The surface this binder covered on exodeoxyribonuclease III, a bacterial DNA repair enzyme, was mostly the exposed edges of strands. Two strands of the binder lay along them, pairing backbone to backbone, while their side chains reached greasy patches flanked by charged residues. Everything said below about structure or binding came from computation, and nothing was measured in a laboratory.

Target sequence: MLKLCNSIVKKGKHFLLCGDYNVAHTPIDIARPKSNENSPGYLPEEREWMDKFIAAGHVDTFRHFNPGKTGCYTWWSYMGHARRNNVGWRLDYHCVDKDLMSSVKSSIIRNEVEGSDHCPVEIVIDI

Starting binder, the first parent sequence: MAGFREENLREVADEPLLPLPPPGSERRLFGIISAGGRTREVVEIDPDGIIRVVQFVSLPDPVVIFLIILNLRRQRIRIYENVYPRRR

Co-folded model of the target and the binder:
């Protein structure tokens, strides 16, 4: 995926990579980071992929607008009271190339929407 | 992204961005994508040229990624999907 995104940008195009990346990038993207260091979705190698993706100049749009903001998640286990207690993970992303970022107007989590163990994410782009 | 494979990308849209919908008209939809017969993503453009993307996730499996490619010089949008196993 990273090579493909880099190739798109090199050709003078833009990308938006949407959906369930199935990784919580940083400690603030997961409610219980220490207890999940060996869990799928928070493995060092999964997080390192996101590090390389950002280091290439691509943008995590939600985090761009909300630097350092804690408690923001897109997924909660059905087990226990995870959603009620906000014991969640941010697994769903909208990422863009850096040149498209100036056209991104918002990137939000719609955590009020129920019916799944994930909630929706929304991005608005003015081209 | 550990389950992602580039060879599993499927094109679901390749469309012009122009003309924009007329003022006061309904939004134009792109790439309403159905994983197993259910809508997962809505990509739309309004008469002002605003692209709005809302991911609706109602399935525990499979996991879906969308790659949207904008060629602004040619005023085209391409949308790909990839479906991969959930690892959780």
């Amino acid at each position: 995926m990273l090579k493909l995104c880099n190739s798109i940008v090199k050709k003078g195009k833009h990308f938006l990579l949407c959906g369930d990346y199935n990784v919580a990038h940083t400690p603030i993207d997961i409610a219980r980071p220490k207890s999940n260091e060996n869990s799928p979705g928070y493995l060092p190698e999964e997080r390192e992929w996101m590090d390389k993706f950002i280091a290439a100049g691509h943008v995590d749009t939600f985090r761009h607008f909300n630097p350092g903001k804690t408690g923001c998640y897109t997924w909660w286990s059905y087990m226990g009271h995870a959603r009620r207690n906000n014991v969640g993970w941010r697994l769903d992303y909208h990422c863009v190339d850096k040149d498209l970022m100036s056209s991104v107007k918002s990137s939000i989590i719609r955590n009020e929407v129920e019916g799944s163990d994930h909630c929706p994410v929304e991005i608005v782009i003015d081209i | 992204m550990a389950g992602f494979r580039e060879e599993n990308l499927r094109e679901v849209a390749d469309e012009p961005l122009l003309p924009l919908p007329p003022p006061g008209s309904e939004r134009r939809l792109f790439g309403i994508i159905s994983a197993g017969g259910r809508t997962r993503e809505v990509v739309e453009i309004d008469p002002d040229g605003i692209i709005r993307v809302v991911q609706f996730v109602s399935l525990p499996d499979p996991v879906v990624i969308f790659l949207i490619i904008l060629n602004l010089r040619r005023q085209r949008i391409r949308i790909y999907e990839n479906v991969y196993p959930r690892r959780r």

In the starting model, binder residues 49 to 57 ran beside target residues 121 to 127, and binder residues 63 to 71 ran beside target residues 13 to 20. The binder's Ile51, Val53 and Leu67 supplied greasy contacts, and its Arg52 formed a salt bridge with the target's Glu122. Each variant below carried one edit to the parent sequence of its moment.

## Tyr84Leu

Seemingly, the Tyr84Leu variant's predicted affinity for the target was about the same as that of the parent sequence, which stayed in place. Tyr84 sat on the binder's last strand, where its side chain hydrogen bonded to the backbone of the target's Asp20. Leucine cannot make that bond, and it settled into no steady contact of its own. The lost bond was probably worth little here.

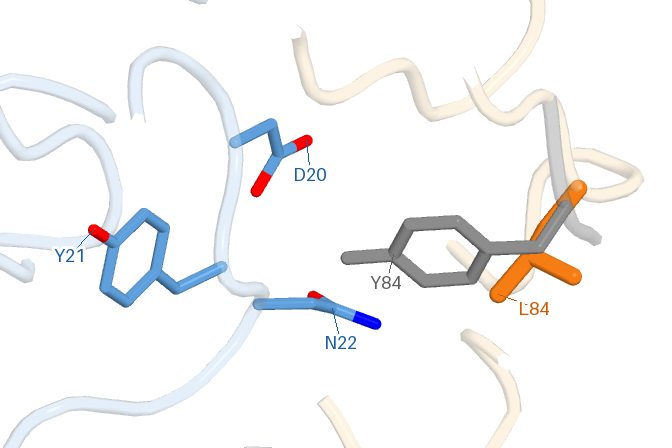
Close-up of Tyr84Leu near the target's Asp20, Tyr21 and Asn22, with the old side chain in gray, the new one in orange and the target's residues in blue. The close-ups each come from a single predicted structure, whose polar contacts are dashed; the text goes by what most predictions agree on, which may be fewer bonds.

## Leu9Met

It seems that Leu9Met, placed in the parent sequence, was inconsequential for predicted binding, so the parent was kept. Leu9 lay in a binder loop at the rim, just within reach of the target's Leu4. Methionine made a fuller contact with Leu4, while the backbone hydrogen bond from the binder's Val57 to the target's Ser116 disappeared. Both side chains are greasy and similar in size, which may be why so little changed.

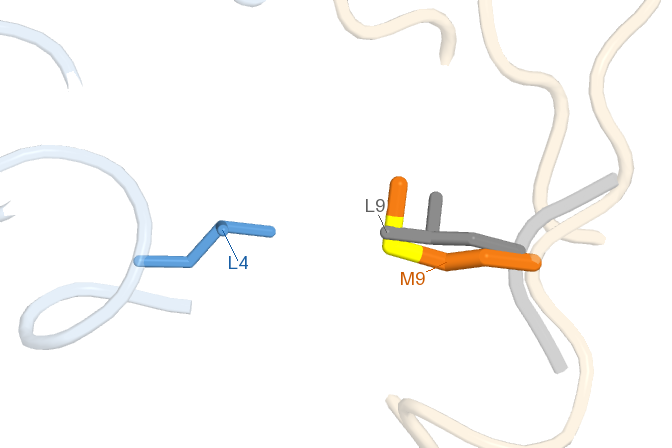
Close-up of Leu9Met beside the target's Leu4.

## Phe66Val

Here's my read on Phe66Val: probably a large loss in affinity, going by the prediction, and the parent sequence stood. Phe66 was in the middle of the binder's second contact strand, where its backbone paired with that of the target's Cys18. With valine, the model could not place the binder reliably, so the new contacts cannot be read. Valine can still pair through its backbone, so the likelier cause was the loss of a large aromatic side chain, though the contacts do not show where its bulk mattered.

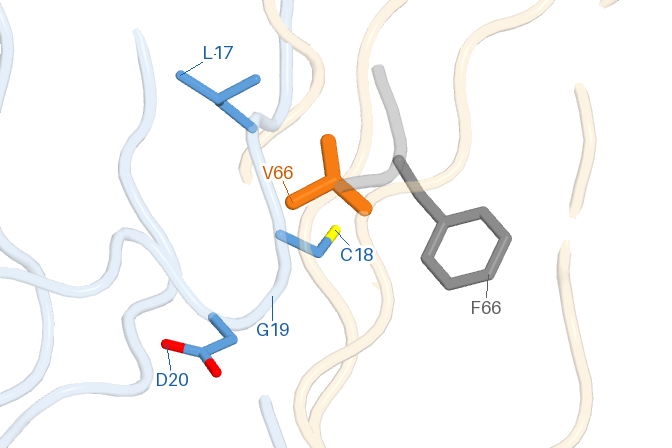
Close-up of Phe66Val, laid onto the earlier design's pose, near the target's Leu17, Cys18, Gly19 and Asp20.

## Ile68Val

Honestly, the Ile68Val mutant looked like a wash in the predictions, and the parent sequence was unchanged. Ile68, two residues further along the same strand, paired with the backbone of the target's Leu16 and rested its side chain against that residue. Valine kept both contacts. It is slightly smaller but just as greasy, which probably explains the tie.

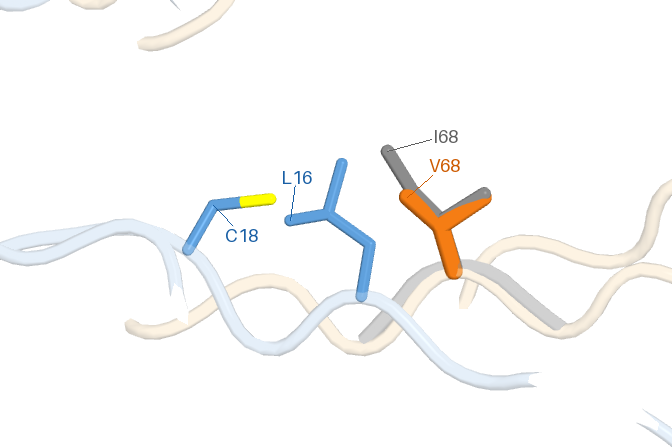
Close-up of Ile68Val against the target's Leu16 and Cys18.

## Leu70Trp

Leu70Trp vs. the parent sequence: much weaker, by prediction, so the edit was dropped. Leu70 sat near the end of the second contact strand, paired with the backbone of the target's His14 and touching the target's Leu100. Once tryptophan was in place, no dependable arrangement of the complex emerged. Tryptophan is greasy too, so its much greater size was the probable problem.

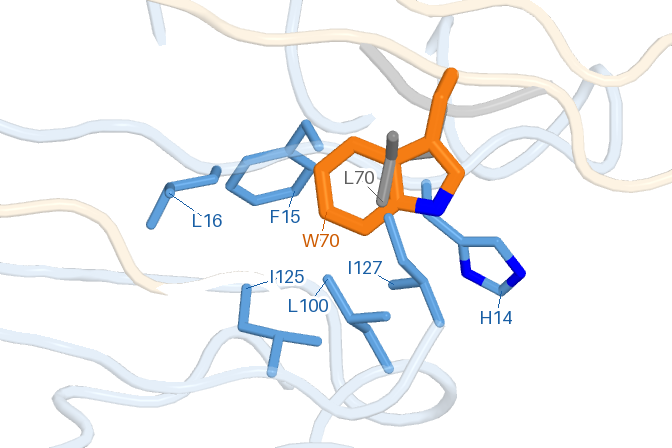
Close-up of Leu70Trp near the target's His14, Phe15, Leu16, Leu100, Ile125 and Ile127.

## Ile65Asp

The Ile65Asp variant of this binder was predicted to be a weaker binder than the parent sequence, which was retained. Ile65 lay on the second contact strand, against the target's Leu17, Gly19, Asp20 and Tyr21. Aspartate kept only the contact with Gly19 and added a side-chain hydrogen bond to the backbone of Asp20. That bond seemingly did not repay the cost of putting a negative charge where a greasy side chain had been, close to the target's own acid.

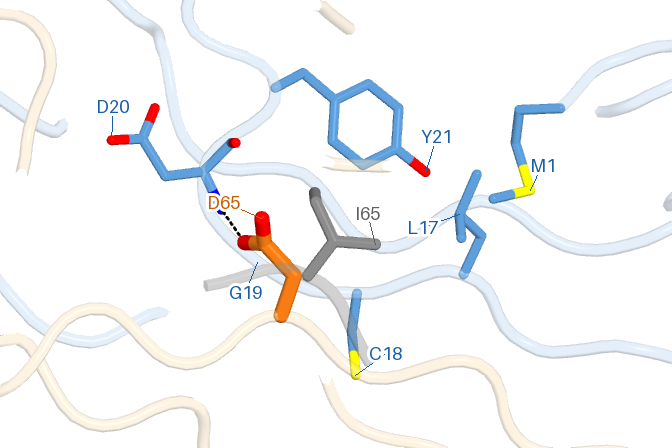
Close-up of Ile65Asp among the target's Met1, Leu17, Cys18, Gly19, Asp20 and Tyr21.

## Leu70Gly

Seemingly, the Leu70Gly variant's predicted affinity was far lower than that of the parent sequence, and the parent remained. This was the position next to the target's His14 and Leu100 that had already been tested with tryptophan. Glycine has no side chain to offer Leu100, and again the model reached no trustworthy placement. Taken with the tryptophan result, this suggests a site that wants greasy bulk of moderate size.

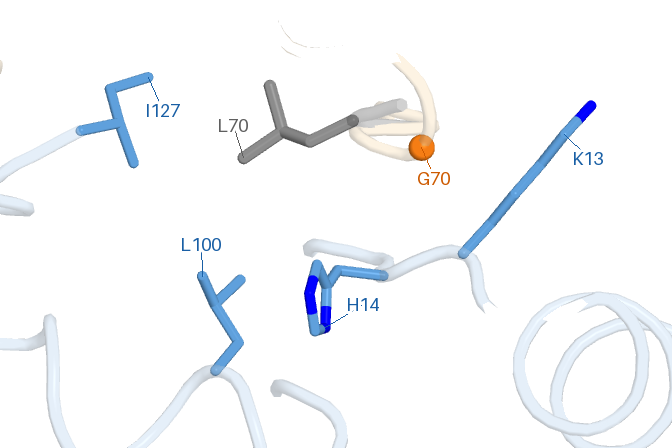
Close-up of Leu70Gly near the target's Lys13, His14, Leu100 and Ile127.

## Gln55Val

It seems that Gln55Val, placed in the parent sequence, was favorable to predicted binding, and the edited design became the new parent. Gln55 sat on the first contact strand, touching the target's Gly19 and Val121 and hydrogen bonding to its Asp92. Valine gave up the bond to Asp92, kept the backbone pairing with Val121, and packed against Cys18 and Gly19. The binder's Val53 also gained a contact with the target's His94. A greasy side chain probably suited this spot better than a polar one, even at the price of a hydrogen bond.

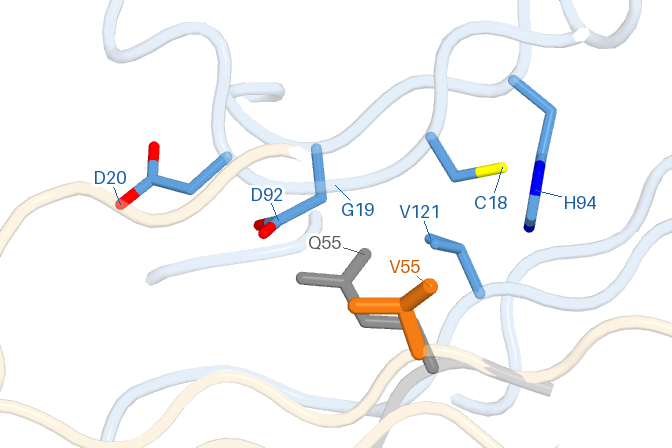
Close-up of Gln55Val among the target's Cys18, Gly19, Asp20, Asp92, His94 and Val121.

## Ile68Asn

Here's my read on Ile68Asn: probably a large loss in affinity, as predicted, and the new parent sequence held. In this parent, Ile68 touched the target's Cys18 as well as Leu16, and still paired with the backbone of Leu16. The asparagine version could not be modelled with any confidence. Valine had been tolerated at this position, so the polarity of asparagine is the likelier culprit.

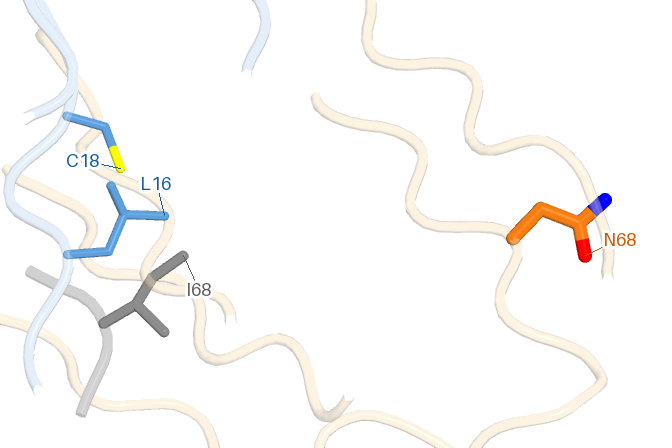
Close-up of Ile68Asn, laid onto the earlier design's pose, against the target's Leu16 and Cys18.

## Val64Asn

Honestly, the Val64Asn mutant looked like a step backward in the predictions, and it was not carried forward. Val64 stood near the start of the second contact strand, paired with the backbone of the target's Asp20, and asparagine preserved that pairing. Elsewhere, the salt bridge between the binder's Arg86 and the target's Asp20 was lost, while the binder's Tyr84 regained its bond to the backbone of Asp20. These mixed changes do not clearly explain the result.

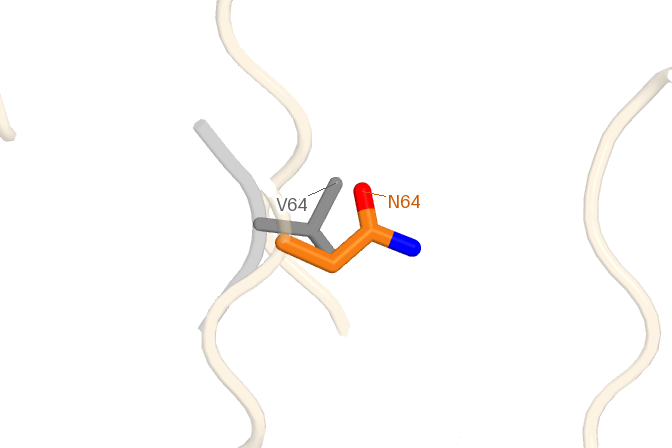
Close-up of Val64Asn, with no target residue near enough to be drawn.

## Asn71Asp

Asn71Asp vs. the parent sequence: stronger, by prediction, and the edit was carried forward into a new parent. Asn71 was at the end of the second contact strand, against the target's Lys13. Aspartate stayed against the same lysine and is nearly the same size, but it brought a negative charge. Attraction between opposite charges is the probable reason, although the model showed no distinct salt bridge.

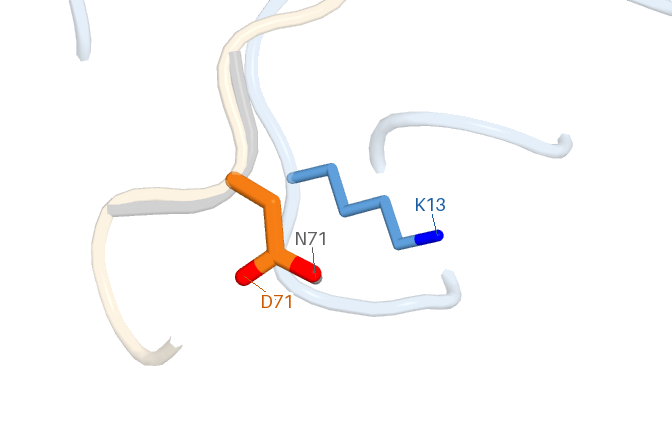
Close-up of Asn71Asp beside the target's Lys13.

## Glu11Pro

The Glu11Pro variant of this binder was predicted to be a far weaker binder than the parent sequence, so it went no further. Glu11 was on the binder's first strand and had no steady contact with the target, and neither did proline. Even so, the whole binder was modelled in a different pose. Proline lacks the backbone hydrogen that strands use for pairing, so the damage was probably to the binder's own fold.

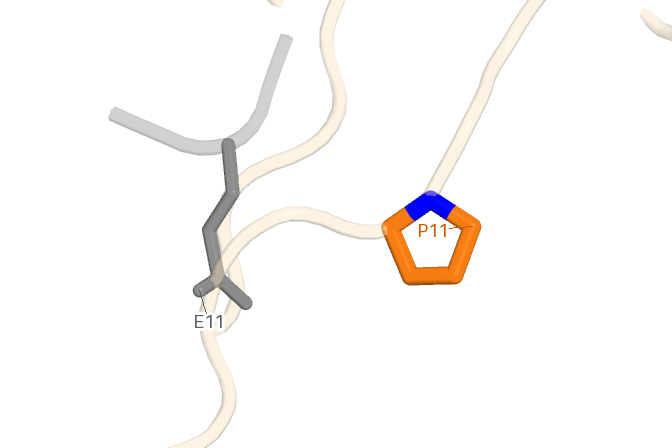
Close-up of Glu11Pro, with the old binder laid onto the new pose and no target residue near enough to be drawn.

## Ile50Arg

Seemingly, the Ile50Arg variant's predicted affinity was lower than that of the parent sequence, which was kept. Ile50, early on the first contact strand, rested against the target's Asp126. Arginine formed a salt bridge with Asp126 and also touched Val124. On contacts alone this might have passed for a gain, and they do not explain why the prediction went the other way.

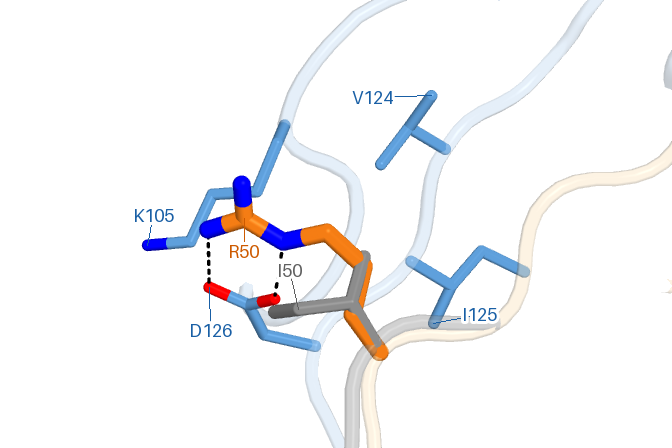
Close-up of Ile50Arg near the target's Lys105, Val124, Ile125 and Asp126.

## Arg87Ala

It seems that Arg87Ala, placed in the parent sequence, was unfavorable to predicted binding, and the parent survived. Arg87 lay in the loop near the binder's tail, where it formed a salt bridge with the target's Glu46. Alanine is short and uncharged, and it only grazed the target's Asn22. Losing the charge pair is the simplest explanation.

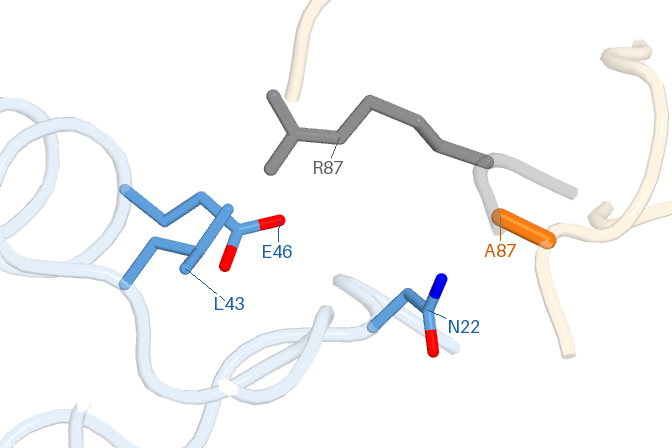
Close-up of Arg87Ala near the target's Asn22, Leu43 and Glu46.

## Val57Thr

Here's my read on Val57Thr: probably no real difference in affinity, by prediction, and the parent sequence stayed. Val57, at the end of the first contact strand, touched the target's His118 and made a backbone hydrogen bond to Ser116. Threonine kept both, touched Asp20 and added a hydrogen bond to Asp92. The two side chains are close in size, and the extra bond seemingly bought nothing measurable in the ranking, perhaps because contacts were lost nearby, including one between the binder's Arg86 and the target's Asn22.

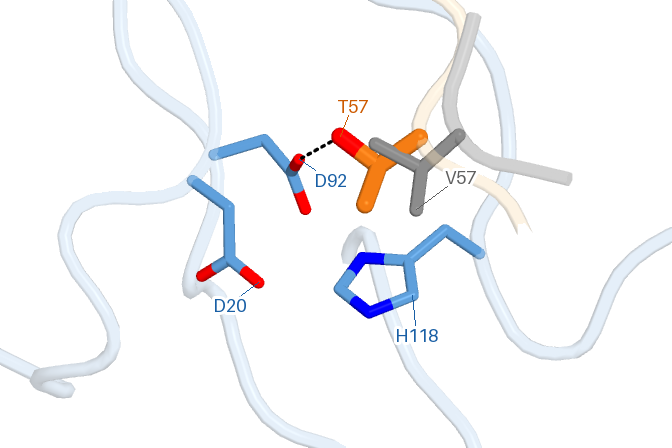
Close-up of Val57Thr near the target's Asp20, Asp92 and His118.

## Ile51Gln

Honestly, the Ile51Gln mutant looked like a large step backward in the predictions, and it was set aside. Ile51 was on the first contact strand, paired with the backbone of the target's Ile125 and packed against its Ile127. Glutamine held neither contact steadily, and the binder shifted in the model. A polar side chain was probably a poor partner for the greasy Ile127.

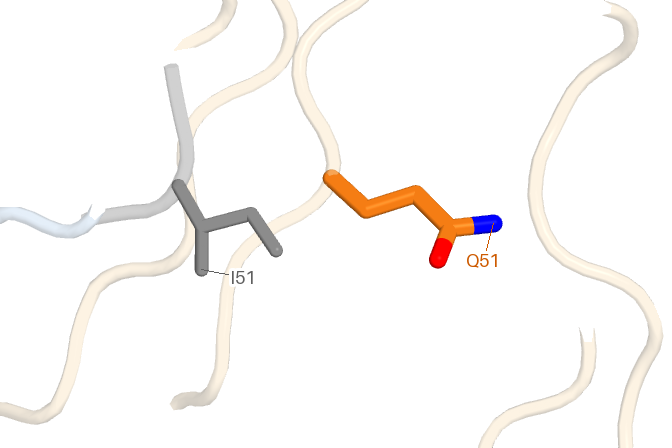
Close-up of Ile51Gln, with the old binder laid onto the new pose and no target residue near enough to be drawn.

## Arg87Leu

Arg87Leu vs. the parent sequence: much weaker, by prediction, so the arginine remained. Leucine could not replace the salt bridge with the target's Glu46 and rested against Asn22 instead. As with alanine, the positive charge was gone. Why leucine fared worse than alanine is not clear from the contacts.

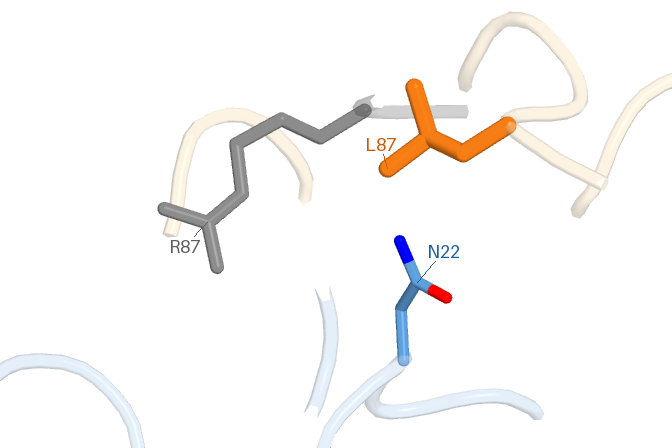
Close-up of Arg87Leu, with the old binder laid onto the new pose, near the target's Asn22.

## Arg87Lys

The Arg87Lys variant of this binder was predicted to be a weaker binder than the parent sequence, which again stood. Lysine kept the positive charge, yet it made no steady contact with the target's Glu46 or anything else there. Charge alone was apparently not enough, and the longer arginine seemed better able to hold its partner.

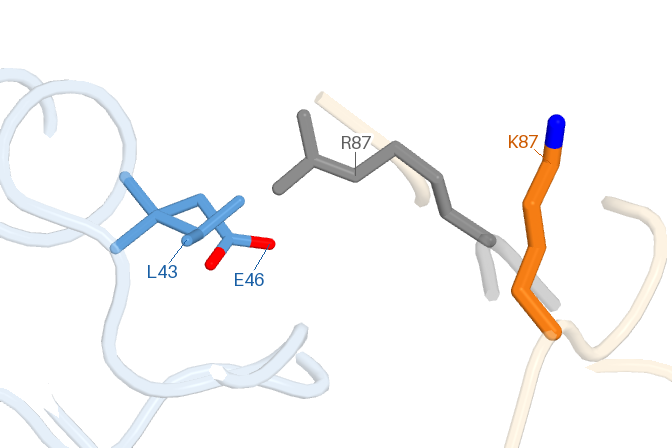
Close-up of Arg87Lys near the target's Leu43 and Glu46.

## Ile51Ala

Seemingly, the Ile51Ala variant's predicted affinity was far lower than that of the parent sequence, which was left as it was. Alanine kept the backbone pairing with the target's Ile125 and still touched Ile127, so the listed contacts hardly register the damage. Alanine is much smaller than isoleucine, and less greasy surface against Ile127 is the probable cause.

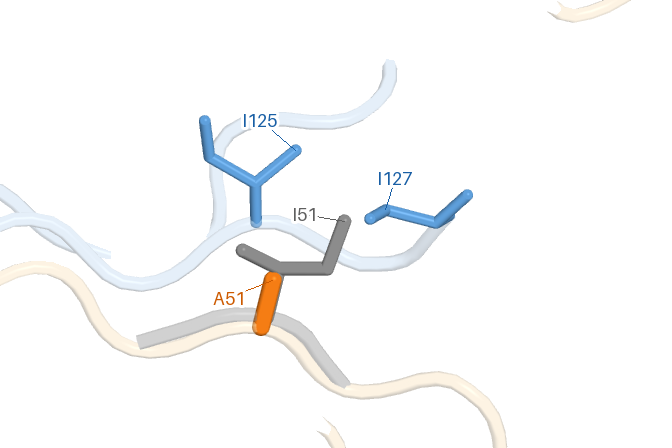
Close-up of Ile51Ala near the target's Ile125 and Ile127.

## The final design

The best design overall was the start with Gln55Val + Asn71Asp, and it was predicted to bind far more strongly than the start. Each edit had been favored when it was added.

Final binder: MAGFREENLREVADEPLLPLPPPGSERRLFGIISAGGRTREVVEIDPDGIIRVVVFVSLPDPVVIFLIILDLRRQRIRIYENVYPRRR

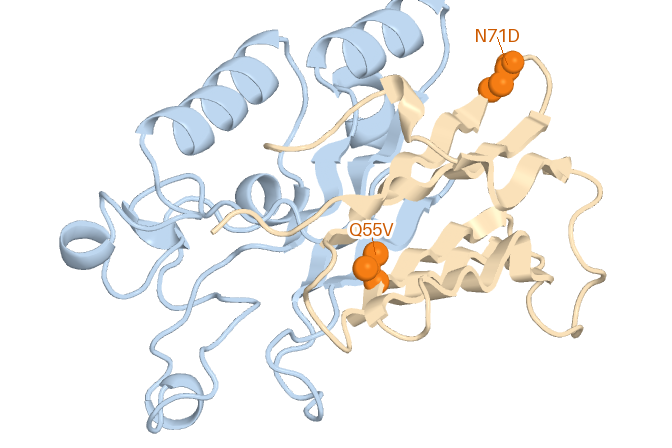
The whole final complex, with the target in pale blue, the binder in pale orange, and the side chains that differ from the start as orange spheres.

## What this target wants from a binder

The predictions favored a binder whose two strands pair with the target's edges and fill the greasy ground between them. Ile51 carried much of this: facing the target's Ile127, it needed to be both greasy and large, since glutamine and alanine each cost a great deal. Position 68, against Leu16, accepted isoleucine or valine but not asparagine. Position 70, near Leu100, favored leucine over something far larger or far smaller, and position 66 favored phenylalanine over valine. At position 55, valine was preferred to glutamine.

Charge helped where it met its opposite at the rim. Aspartate at 71 suited the target's Lys13, and arginine at 87 suited Glu46 better than lysine, alanine or leucine did. The same acid at position 65, near the target's Asp20, was disfavored. Nor was a new salt bridge a guarantee, as arginine at position 50 showed.

Positions 9, 57 and 84 tolerated the single edits tried there, so they look like places with some freedom. The predictions advised against polar side chains facing the greasy patches, abrupt changes of size along the contact strands, and proline in the binder's first strand, even where it touches nothing on the target.